Client: My target is the DUF4145 domain-containing protein from Escherichia coli: MTPPHYPEKIRAVFTELQEDVRSGRTAPRIIVGCRSVLEVALRALGYEKGNLLSRIELARQDGILTESMRNWAHRIRMEGNEAVHELEASGEQAKEFVAFLRLFLEVAFVLPERIKEQQQ

My starting minibinder is: MRPRFFEGFSPEDREAYRRFFDNKNLEKIIKLSASGNREEARRLLESLGAESPFARRLARAVLDLLRRL

Computed backbone of the complex, before any changes:
Amino acid sequence: MTPPHYPEKIRAVFTELQEDVRSGRTAPRIIVGCRSVLEVALRALGYEKGNLLSRIELARQDGILTESMRNWAHRIRMEGNEAVHELEASGEQAKEFVAFLRLFLEVAFVLPERIKEQQQ
Amino acid sequence: MRPRFFEGFSPEDREAYRRFFDNKNLEKIIKLSASGNREEARRLLESLGAESPFARRLARAVLDLLRRL
């Protein structure tokens, strides 16, 4: 069961990604999935127009992505483009991308509500 | 809707968010999470959370995430 606070579409795609990791799918397969999760998440945050590059940059300008998060998001974008052609993607890299995405989803969709609750 | 993410965040909270997830901190959090190194992750997050009341809330949220792994 994935975290219950994600929008349904995000939860579905992230659950598939986690199952791919657990079942030992190849790193390129997992990395392409990471790009899909990132795209769905940014759309859910309201970044629906333009290419993925411009959506990441706008999220950075708005501060939802810190500079470091922006860099990780661009790594996912670029590696997702190259994964079909590049056999050098490592299982370690794929796990790190999944870990980043899990953290990002928590921060983007759960943290604001948790902070509001703590300020009661 | 983009503006809603920061609704309720003070300028101080936004700065704390930036510092908490800076390059060094985020890299360590991701690496520890990916490797399953929960005790070391807990120590790091507690240290980061000591910076401010908002950083403490961030650290708690991330720790809760790691426990669900």

Consultant: Every structure and binding effect I describe comes from computation, with no measurement behind it.

Client: Binder loop residue G8 has no steady target contact. I need at least the starting design's binding. Does G8H clear that bar?

Consultant: Yes, it is predicted to surpass it. H8 rests against target K116 and makes a backbone hydrogen bond with Q119, probably extending the interface. G8H carries forward.

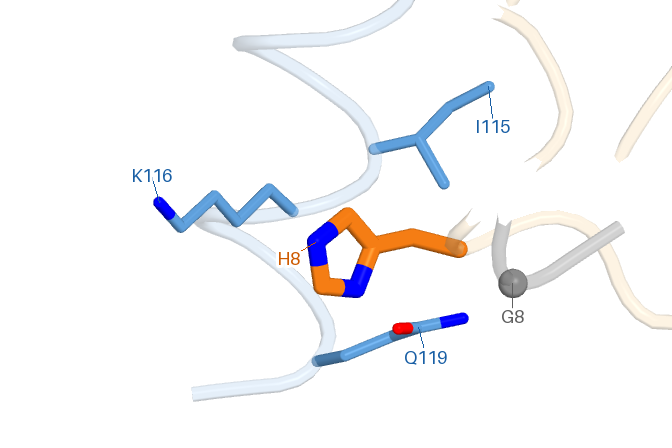
G8H near target I115, K116 and Q119, with the old side chain gray, the new orange and target residues blue. Here and below, any dashes link polar atoms that lie close in one sampled model; the discussion ignores those that don't recur across predictions.

Client: In binder helix 2, I30 touches target W72, E96 and F100, and K31 touches E96. What does I30F with K31E do to the complex's strength?

Consultant: It weakens it greatly, in the prediction. F30 trades target E96 for A99, and E31 loses steady contact. Crowding or repulsion from E96 could be responsible.

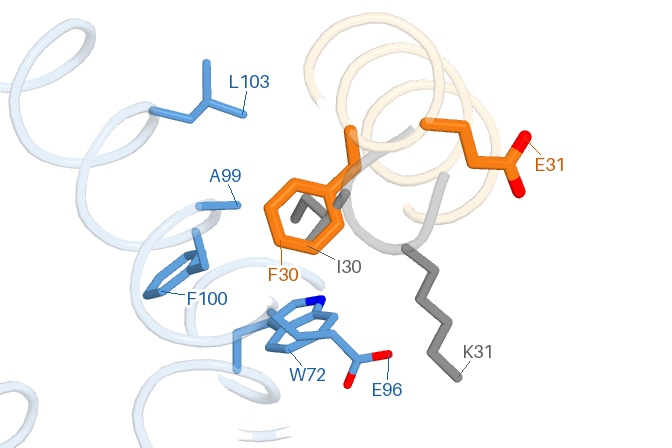
I30F and K31E near target W72, E96, A99, F100 and L103.

Client: Binder loop residue F21 touches target T66, M69, L103 and V107; D22 touches T66 and E67 and hydrogen-bonds to S68's backbone. Would the F21S, D22S mutant bind weaker or stronger than the best design so far?

Consultant: Much weaker, the predictions say. S21 reaches only target T66 and E67, and S22 disengages. Uncovering a hydrophobic patch and losing hydrogen bonds may both matter.

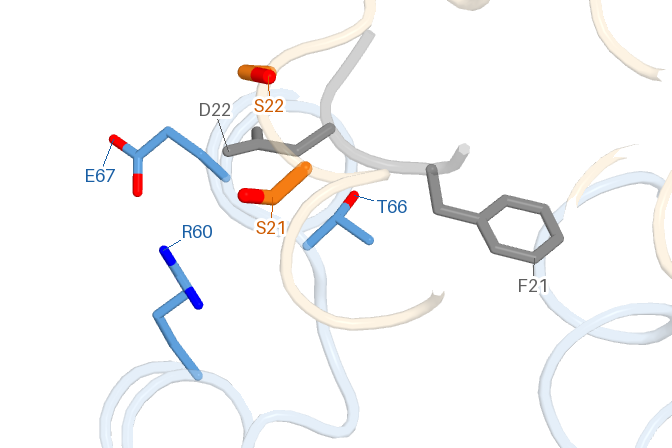
F21S and D22S near target R60, T66 and E67, with the old binder superimposed on the new pose.

Client: Binder F21 covers that patch, and terminal L69 touches target R102. If I introduce F21I and L69K, does binding go down?

Consultant: Yes, predicted binding drops sharply. I21 keeps target T66 and M69 but misses L103 and V107, while K69 approaches target R22. Shorter reach and charge repulsion are both plausible causes.

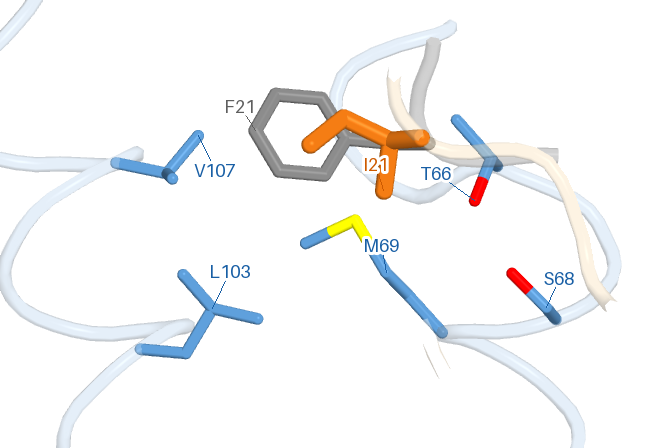
F21I near target T66, M69, L103 and V107.

Client: L65, in binder helix 4, touches target R102, L103 and E106. Does L65F undermine the best design so far?

Consultant: No, it is expected to keep pace. F65 retains target R102 and L103, apparently gaining nothing from its ring. L65 stays.

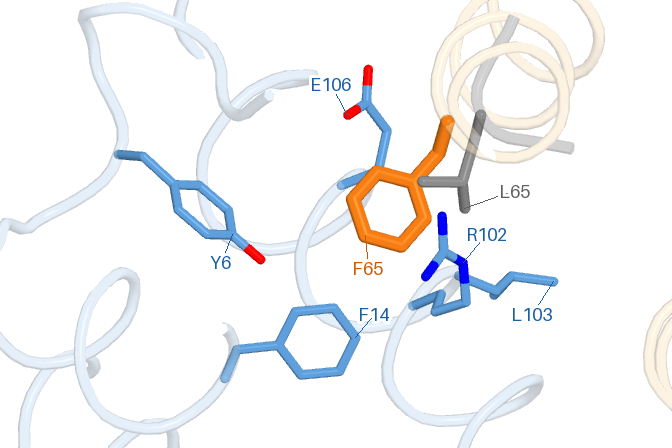
L65F near target R102, L103 and E106.

Client: Binder L26, in helix 2, touches target L103; F54, in helix 4, touches target I115. I might order L26F with F54M. Does it bind better or worse?

Consultant: Neither; predicted binding is about the same. Both keep their partners, suggesting tolerance for other hydrophobic shapes. Neither edit is kept.

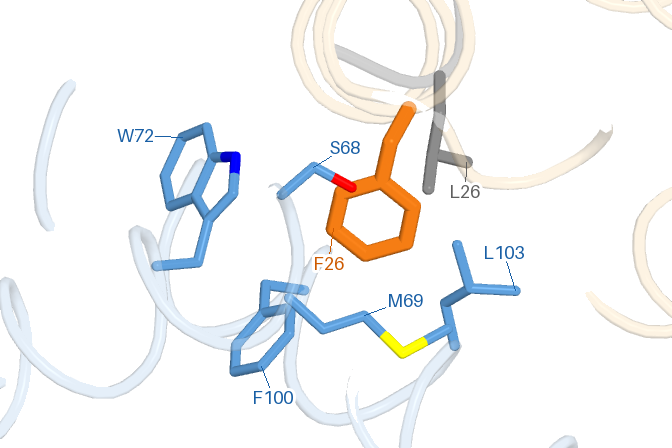
L26F near target M69, W72 and L103.

Client: R14, in binder helix 1, hydrogen-bonds to target D62's backbone. Is R14Y at least as good as the best design so far?

Consultant: Yes, a predicted match. Y14 bonds to target G63's backbone instead, perhaps an even exchange, though binder F5, F6 and H8 lose contacts. R14 stays.

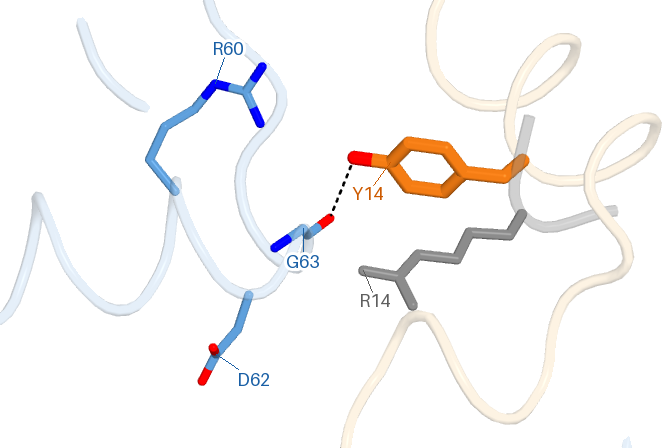
R14Y near target R60, D62 and G63.

Client: Binder loop residue F6 lies against target G63 and I64. What does F6E do to the complex's strength?

Consultant: Nothing notable, as computed. E6 touches target D62, which gains a salt bridge with binder R4, possibly offsetting lost packing. F6 stays.

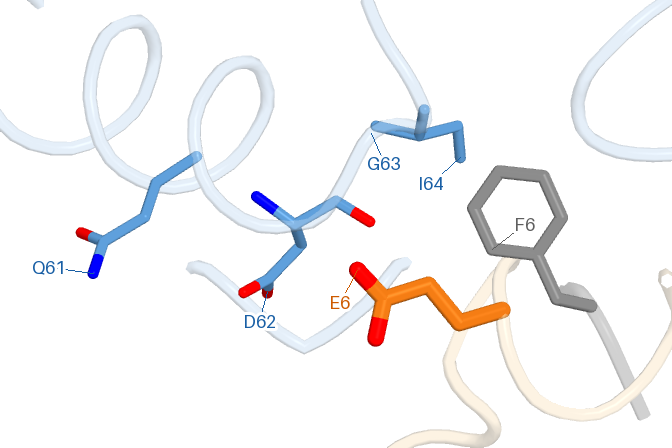
F6E near target D62, G63 and I64.

Client: Binder loop residue F5 touches target I64, V107, A108 and P112, while binder I30 meets W72, E96 and F100. Would F5W with I30R bind weaker or stronger?

Consultant: Weaker, by prediction. W5 hydrogen-bonds to target A108's backbone but loses V107; R30 forms a salt bridge with target E96 but loses F100. The polar gains may not repay the hydrophobic losses.

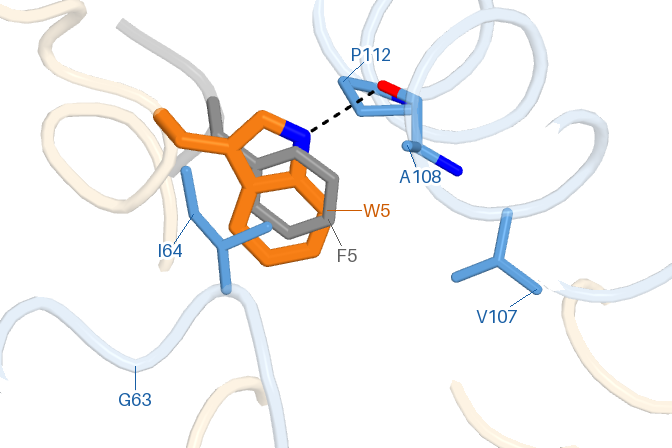
F5W near target I64, V107, A108 and P112.

Client: In binder helix 4, R57 hydrogen-bonds to target Q118, and V62 touches target L103. If I introduce R57L and V62L, does binding go down?

Consultant: No, predicted binding goes up. L62 adds target E106, while L57 only grazes L111, I115 and Q118. Binder Y17 also gains packing against target I64 and M69. Fuller packing may explain it, though neither edit can be credited alone. Both carry forward.

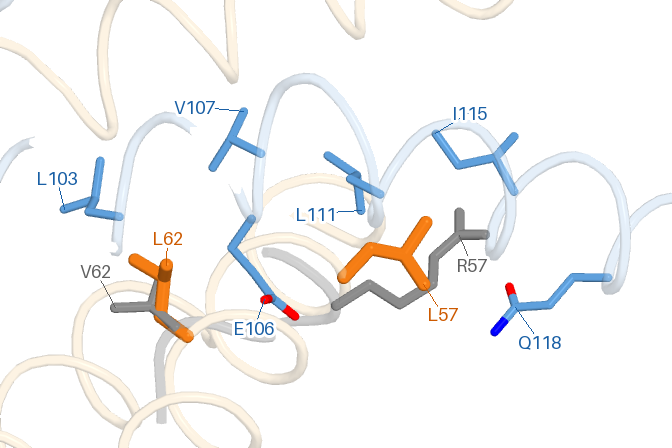
V62L and R57L near target L103, E106, L111, I115 and Q118.

Client: Binder F21 covers target M69, L103 and V107 and has a backbone hydrogen bond with T66. Does F21M undermine the best design so far?

Consultant: No, it keeps pace in the model. M21 lacks that bond but touches target T66, M69 and V107. Reaching V107, which serine and isoleucine miss, may be what counts. F21 stays.

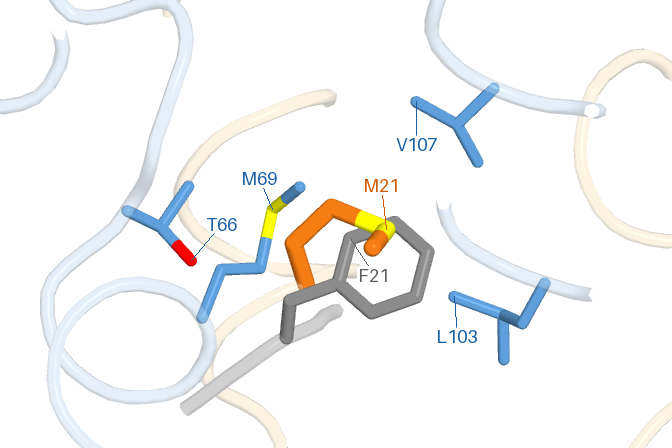
F21M near target T66, M69, L103 and V107.

Client: Binder L69 now touches target M1 and R102. If I order L69H, is binding better or worse?

Consultant: About the same, as predicted. H69 keeps target R102, so the M1 contact seems dispensable. L69 stays.

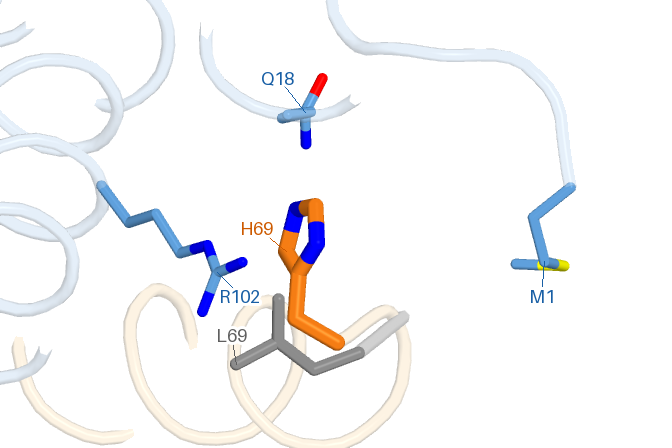
L69H near target M1, Q18 and R102.

Client: Binder L26 now meets target S68, M69, W72 and L103. Does L26I at least equal the best design so far?

Consultant: Yes, it is expected to match it. I26 merely brushes target L103, so the contacts don't explain this tolerance. L26 stays.

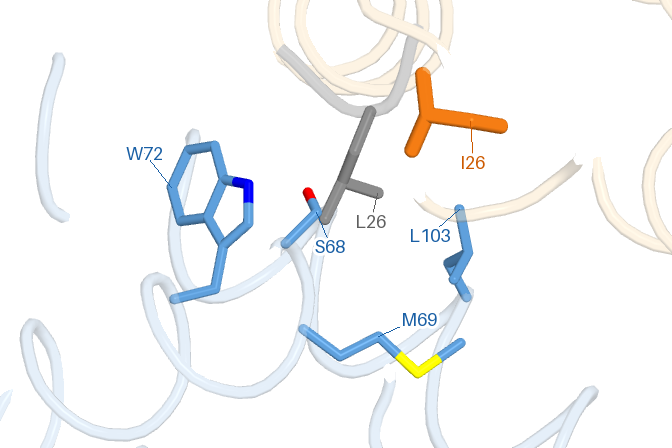
L26I near target S68, M69, W72 and L103.

Client: Binder S33, in helix 2, grazes target A99; L58, in helix 4, grazes target L111. What does S33V with L58I do to the complex?

Consultant: It strengthens it, in the prediction. V33 settles against target A99, while I58 still only skims L111. Valine's nonpolar surface plausibly suits alanine, but either edit could contribute. Both carry forward.

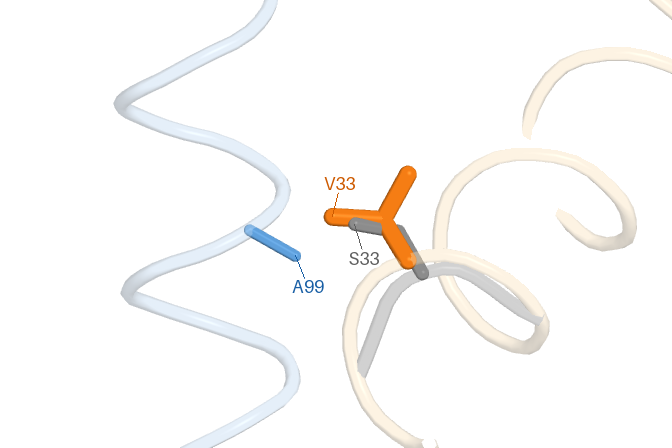
S33V near target A99.

Client: Binder loop residue R2 forms a salt bridge with target D62. Would R2K bind weaker or stronger?

Consultant: Probably neither; predicted binding is roughly equal. K2 has no lasting contact, suggesting the bridge adds little. R2 stays.

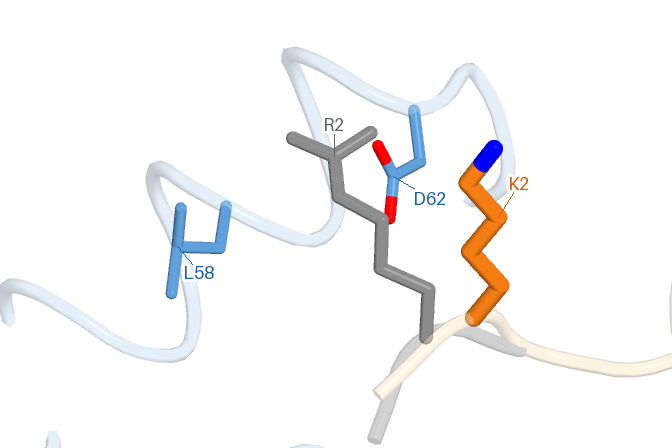
R2K near target L58 and D62.

Client: Binder F6 touches target G63 and I64, and binder L62 touches L103 and E106. If I introduce F6Y and L62F, does binding go down?

Consultant: Yes, modelled binding drops. Y6 loses target I64; F62 gains V107, but binder L65 loses target E106. Since F6E also loses I64 without a predicted cost, crowding by F62 seems likelier, though unproven.

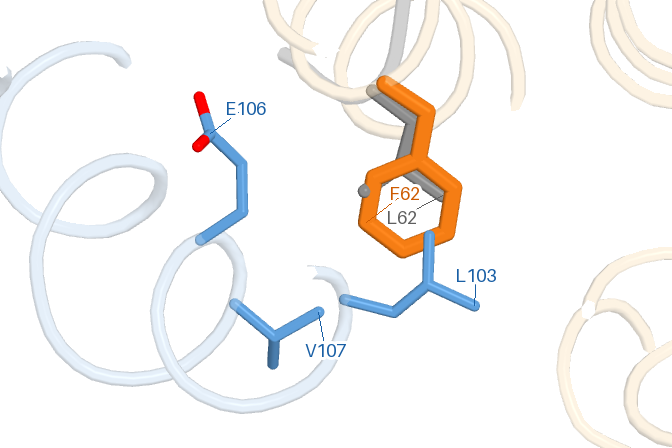
L62F near target L103, E106 and V107.

Client: Which design is best overall?

Consultant: The mutant with G8H, S33V, R57L, L58I and V62L, predicted to bind far better than the start: MRPRFFEHFSPEDREAYRRFFDNKNLEKIIKLVASGNREEARRLLESLGAESPFARLIARALLDLLRRL

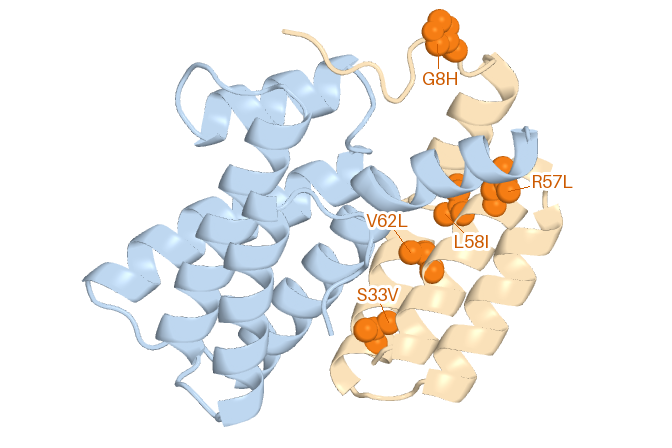
The final complex, with the target pale blue, the binder pale orange and changed side chains as orange spheres.

Client: What does this target want from a binder?

Consultant: The predictions favor well-fitted hydrophobic contact. Binder F5, Y17 and F21 together cover target I64, M69 and V107, and position 21 seems to need the reach of phenylalanine or methionine. In helix 2, I30 suits target W72 and F100; in helix 4, L62 and L65 cover target L103. Histidine is favored at binder position 8, as are the pairs V33 with I58 and L57 with L62. Binder K31, D64 and R68 supply opposite charges to target E96, R114 and E106, respectively.

Binder positions 2, 6, 14, 26, 54 and 65 tolerate some change. The cautions all come from paired edits, so they are tentative: avoid short side chains at 21, bulky or charged ones at 30, a ring at 62, and like charges facing target E96 or R22.